# Fitting a nanobody to a bacterial virulence factor domain

An aspartate juts from a helix of our target, a bacterial virulence factor domain-containing protein, and the starting nanobody's CDR2 loop hydrogen-bonds to it through the loop's backbone. Around it lie methionines, aromatic rings and more charged residues.

Target sequence: MSEYQIMRWREIPSMVIARKGETTIKVMLESRFQEAIDEAAMRLGAIDADAYTSGWNRDPWVEADDSPDVLASRITQELEEDLSVEKLEALLNNIGEK

Starting binder: QVQLVESGGGLVQAGGSLRLSCAASGSVSFIFYYGWYRQAPGKQRELVAAILIAGKPVYADSVKGRFTISRDNAKNTVYLQMNSLKPGDTAVYYCNLFGVDDDGIEDYWGQGTQVTVSS

In silico complex, binder last:
Amino acid sequence: MSEYQIMRWREIPSMVIARKGETTIKVMLESRFQEAIDEAAMRLGAIDADAYTSGWNRDPWVEADDSPDVLASRITQELEEDLSVEKLEALLNNIGEK
Amino acid sequence: QVQLVESGGGLVQAGGSLRLSCAASGSVSFIFYYGWYRQAPGKQRELVAAILIAGKPVYADSVKGRFTISRDNAKNTVYLQMNSLKPGDTAVYYCNLFGVDDDGIEDYWGQGTQVTVSS
């Protein structure tokens, strides 16, 4: 079985990691996701090392049948489709309200 | 194991310039954060400048307009160009790196390089 996890800054995804045995594939989402992370960190004032690193987290590993290559690509595509430009902007607008 | 190697510090007269470099060696991939920090004697370490994951630079108010942070992702290297230096910039300067290595998400610090600005 392969498995994957999503790396995020707060709620914003940035990278999918997929693995099977000794094989690991890491795929960055489109640049707009990293741009959103920078914007979120600036809005929250979370720009020093302690605050910034505290925002990074990894979702639990999820098992899947695909090879790591296929799995990383599929999950990345799903995240990019689910988080349209408009949805990502809405997420940014709400990040300071917690 | 990742190691950070700082260089470019030294003694300079007020008004002068220095360029600091910090190169990461070892197996690090996908660096999410480069930072420069400084600590003067008797004071707490403070942020000087950072580059966030998409390349957005941020600066402490005390150095805005005088210092420029930049990176070279191909070399896993961050730079700090320090212009119009003042005696108050005297400190040990540390680089900081946050990224993904073989063990997951990791935070790395350099040993520091001395910058001394004479009046």

That aspartate is target D38. Nanobody numbering is sequential, and every mutation is in the binder. The structures and binding effects here are all computed, not measured. Each mutant is built from and compared with the best design so far, the reference.

## Y33N, G55F and V100I

Problem: In CDR1, Y33 hydrogen-bonds to the target backbone at I47 and A49. G55 in CDR2 grazes target D38, and V100 in CDR3 touches target M7. How do Y33N, G55F and V100I change engagement?

Solution: They weaken predicted engagement. I100 adds target M15, but N33 keeps only a contact with target Y52. Asparagine is probably too short to reach the backbone.

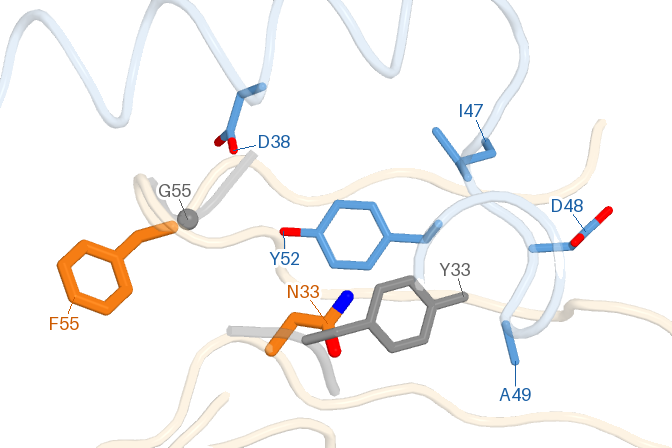
Y33N and G55F near target D38, I47, A49 and Y52, with old side chains gray, new ones orange and target residues blue. Throughout, dashed lines are the polar contacts of just the one model drawn; the discussion ignores those that don't recur across predictions.

## F30R, A54Y and N96I

Problem: F30 in CDR1 lies against target M15, K26 and M28. A54 in CDR2 meets target Q34, E35 and D38, while N96 in CDR3 skims target A49. Are F30R, A54Y and N96I favourable?

Solution: No, the prediction is unfavourable. Y54 and I96 keep the same partners, but R30 holds only target M28. A charged chain may cover this greasy patch less well than a ring.

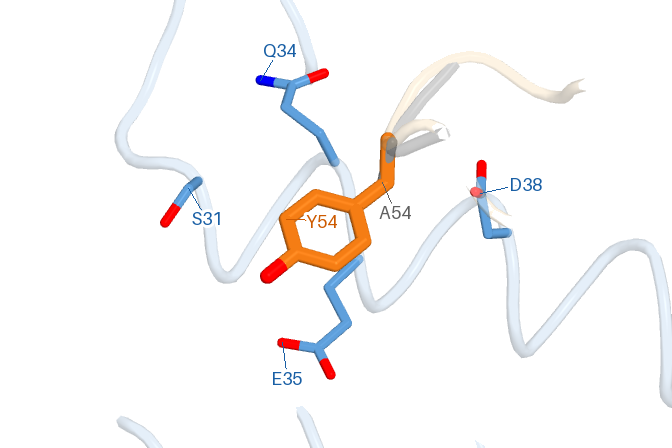
A54Y beside target Q34, E35 and D38.

## L52K

Problem: L52 in CDR2 nestles among target D38, M42 and Y52. Is L52K positive, negative or null for affinity?

Solution: Strongly negative, as modelled. K52 loses target M42 and forms no salt bridge with D38, while binder I53 slips off target I37 and W56. Despite the nearby acid, this spot seems to need a hydrophobic side chain.

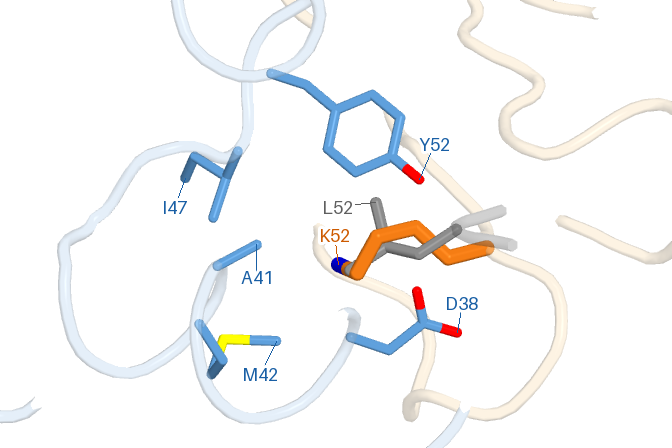
L52K among target D38, M42 and Y52.

## S29E, F30W, A54H and G55N

Problem: S29 in CDR1 hydrogen-bonds to target K26, which F30 also touches. A54 and G55 sit by the target's D38 helix. S29E, F30W, A54H and G55N: keep or toss?

Solution: Toss; predicted binding worsens. E29 forms a salt bridge with target K26 and H54 bonds to target E35, but W30 loses K26, and binder K56 loses its backbone bond to D38. The new polar contacts apparently fail to compensate.

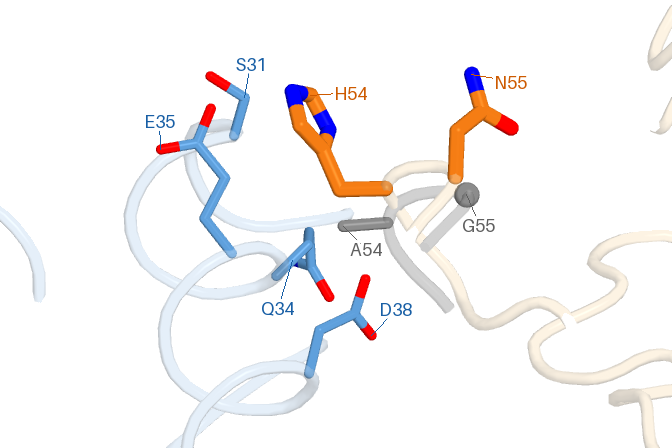
A54H and G55N beside target Q34, E35 and D38.

## I53L

Problem: I53 in CDR2 tucks against target Q34, I37 and W56, its backbone bonding to target D38 and Y52. Would I53L tighten or loosen the grip?

Solution: Loosen it, by prediction. L53 keeps its side-chain partners but loses the bond to target Y52, and binder K56 loses its bond to D38. Moving the branch point may nudge the loop out of line.

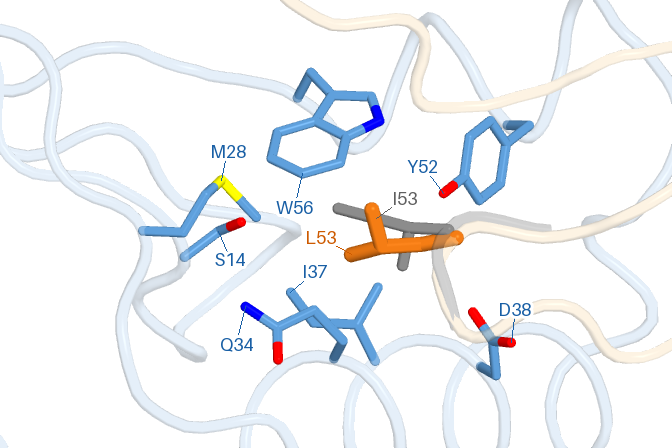
I53L among target Q34, I37, D38, Y52 and W56.

## I53V

Problem: I53V trims a carbon from that same isoleucine, which faces target Q34, I37 and W56. How does engagement change?

Solution: Predicted engagement strengthens, and this mutant becomes the reference. V53 keeps the same partners and backbone bonds, so its contacts do not explain the gain. Perhaps valine preserves isoleucine's branching near the backbone with less crowding.

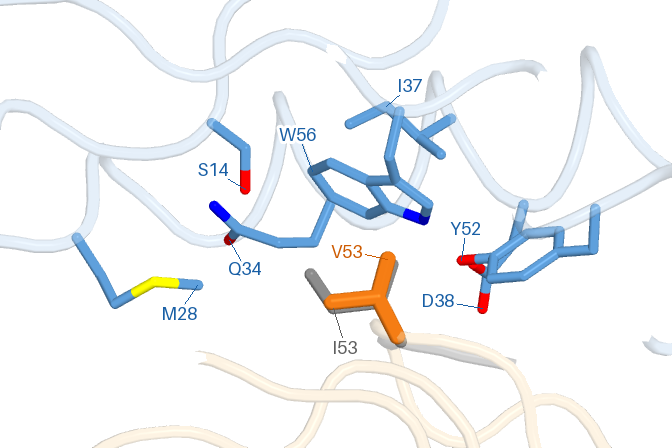
I53V among target Q34, I37, D38, Y52 and W56.

## F30S, G55R and D102K

Problem: F30 covers target M15, K26 and M28. G55 brushes target D38, and D102 in CDR3 brushes K26. Do F30S, G55R and D102K favour binding?

Solution: No, they are predicted to be highly unfavourable. R55 pairs with target E39 and K102's backbone bonds to K26, but S30 makes no lasting contact, and binder F32 loses target M7 and M15. Lost hydrophobic contact across CDR1 probably dominates.

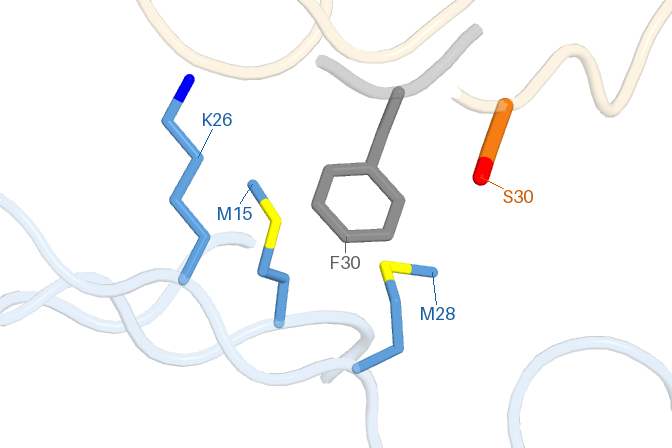
F30S beside target M15, K26 and M28.

## Y33R

Problem: Y33 bonds to the target backbone at I47 and A49 and rests on target A49 and Y52. How does Y33R rate for affinity?

Solution: Null, as computed, so the reference stands. R33 loses the A49 bond but keeps the rest. Arginine seems long enough to stand in for tyrosine, lying along the surface and donating a hydrogen bond at its tip.

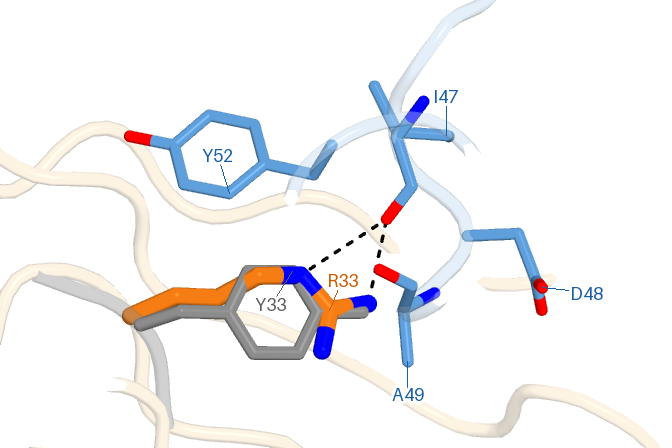
Y33R beside target I47, D48, A49 and Y52.

## F32L, V53I, K56R and I105P

Problem: F32 in CDR1 touches target M7, M15, M28 and W56, and V53 also meets W56. K56 in CDR2 lies along target D38 and M42, and I105 in CDR3 against target M7 and N57. Keep or toss F32L, V53I, K56R and I105P?

Solution: Either; predicted binding is about the same, and the reference stays. R56 gains a salt bridge to target E39, while L32 loses M15 and M28 and P105 loses N57. Gains may offset losses, including the return to isoleucine.

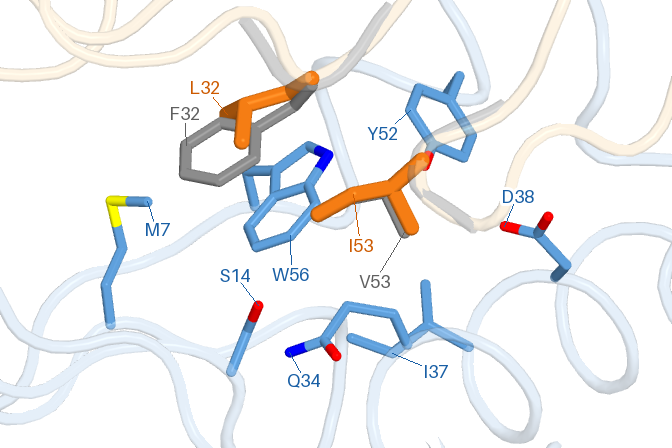
V53I and F32L near target M7, I37, Y52 and W56.

## F98L

Problem: F98 in CDR3 leans on target T53 and W56. Does F98L tighten or loosen the grip?

Solution: Neither, the prediction suggests, and the reference is unchanged. L98 keeps T53 and trades target W56 for Y52, so an aromatic ring appears dispensable here.

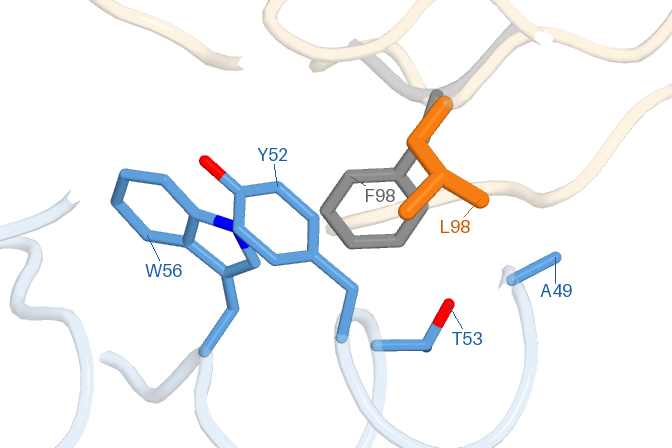
F98L beside target Y52, T53 and W56.

## F30Y, F32K, F98L and D101E

Problem: F30 and F32 share target M15 and M28, F98 touches target T53 and W56, and D101 in CDR3 hardly reaches target K26. What do F30Y, F32K, F98L and D101E do to engagement?

Solution: They weaken it in the prediction. K32 bonds to target S14 and Q34 but leaves the methionines, and Y30 loses K26. Since F98L alone is neutral and E101 stays peripheral, the CDR1 mutations are the likelier cause.

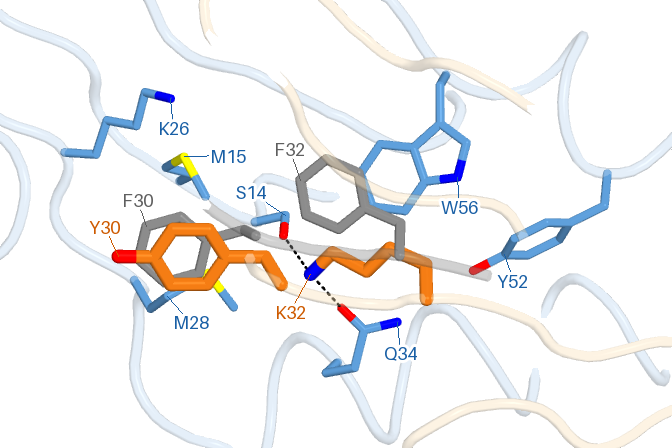
F32K and F30Y near target S14, M15, K26, M28 and Q34.

## F32Y, A54I, F98M and I105M

Problem: F32 and I105 share target M7, A54 faces the target's D38 helix, and F98 meets target T53 and W56. Are F32Y, A54I, F98M and I105M favourable?

Solution: They are neutral in predicted binding and are not carried forward. Y32 loses target M7 and M15 but bonds to S14. I54 keeps its partners, M98 shifts to target A49 and Y52, and M105 takes up W56. The exchanges seem to balance.

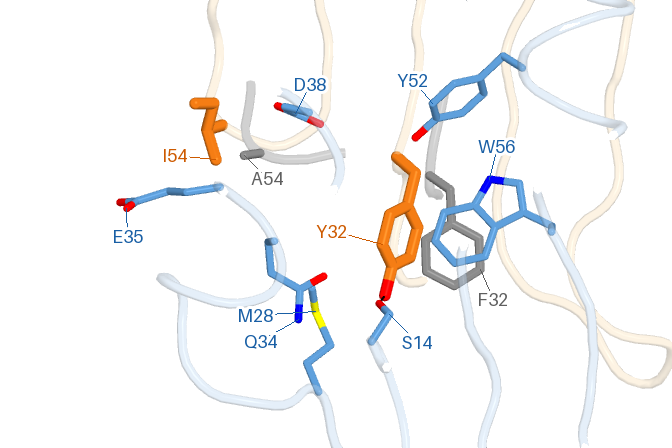
F32Y and A54I near target S14, M28, E35, D38 and W56.

## Y33R, F98L, D103I and I105P

Problem: Y33 bonds to target I47 and A49, and F98 touches target T53 and W56. Further along CDR3, D103 skims target R58, and I105 meets target M7 and N57. Rate Y33R, F98L, D103I and I105P for affinity.

Solution: Positive, as predicted, and all four enter the reference. I103's backbone bonds to R58, and P105 touches M7 and W56. Binder Y37 and D107 gain bonds to target D48 and T53, respectively. Y33R and F98L are each neutral alone, so a better seated CDR3 is plausible, though no single mutation can claim the gain.

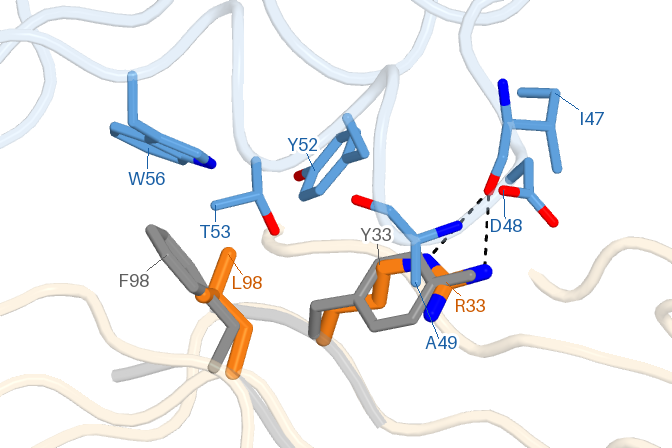
Y33R and F98L near target I47, A49, Y52, T53 and W56.

## S29L, R33K and A54S

Problem: S29 bonds to target K26, R33 bonds to the backbone of target I47, and A54 touches target Q34, E35 and D38. Are S29L, R33K and A54S ones to keep or toss?

Solution: Toss; modelled binding worsens sharply. S54 adds a bond to D38, but L29 cannot bond to K26, and K33 retains only target Y52. Lysine keeps the charge, so arginine's reach and bonding geometry may be what is missing.

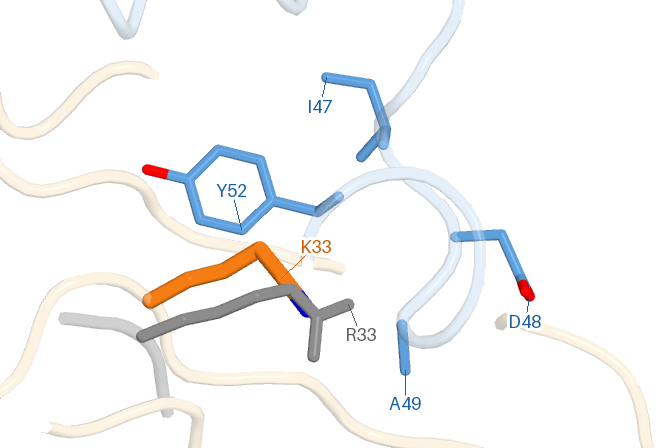
R33K beside target I47, D48, A49 and Y52.

## S29L, L52N, G55D and G104S

Problem: S29 bonds to target K26, L52 touches target D38 and Y52, and G55 grazes D38. In CDR3, G104's backbone bonds to target R58. Would S29L, L52N, G55D and G104S tighten or loosen the grip?

Solution: They are expected to loosen it greatly. The mutant cannot be placed reliably, so its contacts are unknown. A polar residue replacing L52 and a new acid near D38 are both reasonable suspects.

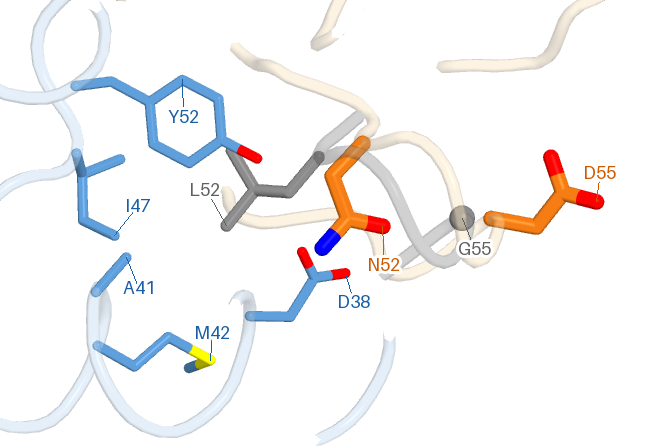
L52N and G55D laid onto the reference's pose, near target D38, M42 and Y52.

## A54G, K56R and G104D

Problem: A54 touches target Q34, E35 and D38, K56 lies along target D38 and M42, and G104 bonds to target R58. How do A54G, K56R and G104D alter engagement?

Solution: They strengthen computed engagement, giving a new reference. R56 forms a salt bridge with target E39, and D104 with R58. G54 gives up alanine's packing but keeps the backbone bond to D38. Complementary charges probably help, although the individual effects are not separated.

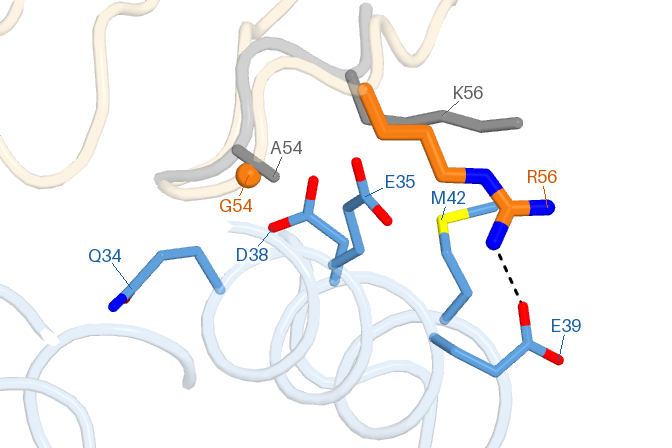
K56R and A54G beside target E35, D38, E39 and M42.

## L52I

Problem: L52 sits among target D38, M42 and Y52. Is L52I, a swap between isomers, favourable?

Solution: No, it is predicted to be very unfavourable. No dependable binding arrangement emerges, so contacts cannot explain it. Both residues are hydrophobic, which suggests that leucine's shape matters too.

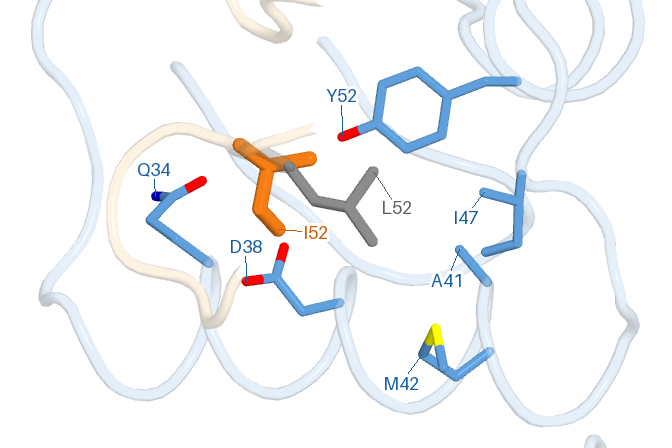
L52I laid onto the reference's pose, near target D38, M42 and Y52.

## What this target wants

The best design overall: QVQLVESGGGLVQAGGSLRLSCAASGSVSFIFRYGWYRQAPGKQRELVAAILVGGRPVYADSVKGRFTISRDNAKNTVYLQMNSLKPGDTAVYYCNLLGVDDIDPEDYWGQGTQVTVSS

It carries Y33R, I53V, A54G, K56R, F98L, D103I, G104D and I105P. Its predicted binding is far better than the starting design's, and its interface is modelled with confidence.

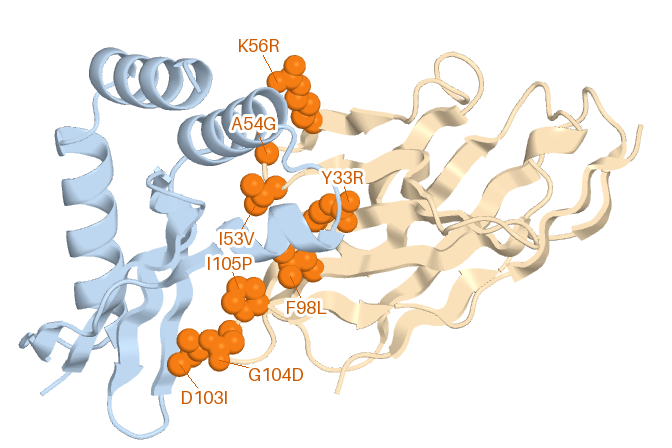
The final complex, with the target pale blue, the binder pale orange and side chains that differ from the start as orange spheres.

The predictions favour a CDR2 whose backbone, from V53 to R56, hydrogen-bonds to target D38. Binder position 52 wants leucine against target M42 and Y52, and both lysine and isoleucine are very costly. Position 53 prefers valine to isoleucine, and isoleucine to leucine.

In CDR1, they favour phenylalanines at 30 and 32 over the target's methionines, although 32 tolerates leucine or tyrosine alongside other mutations. Position 33 suits a long hydrogen-bond donor, tyrosine or arginine, that reaches the backbone of target I47.

In CDR3, hydrophobic L98, I103 and P105 fit against target W56, W61 and M7, respectively. Binder D104, like R56 in CDR2, faces an opposite charge on the target. Apart from the neutral F98L, these choices are supported only in combination.

Above all, the predictions advise against giving up hydrophobic cover or backbone bonds for new polar contacts. Salt bridges appear in both better and worse mutants, and seem to pay only when the core of the interface stays intact.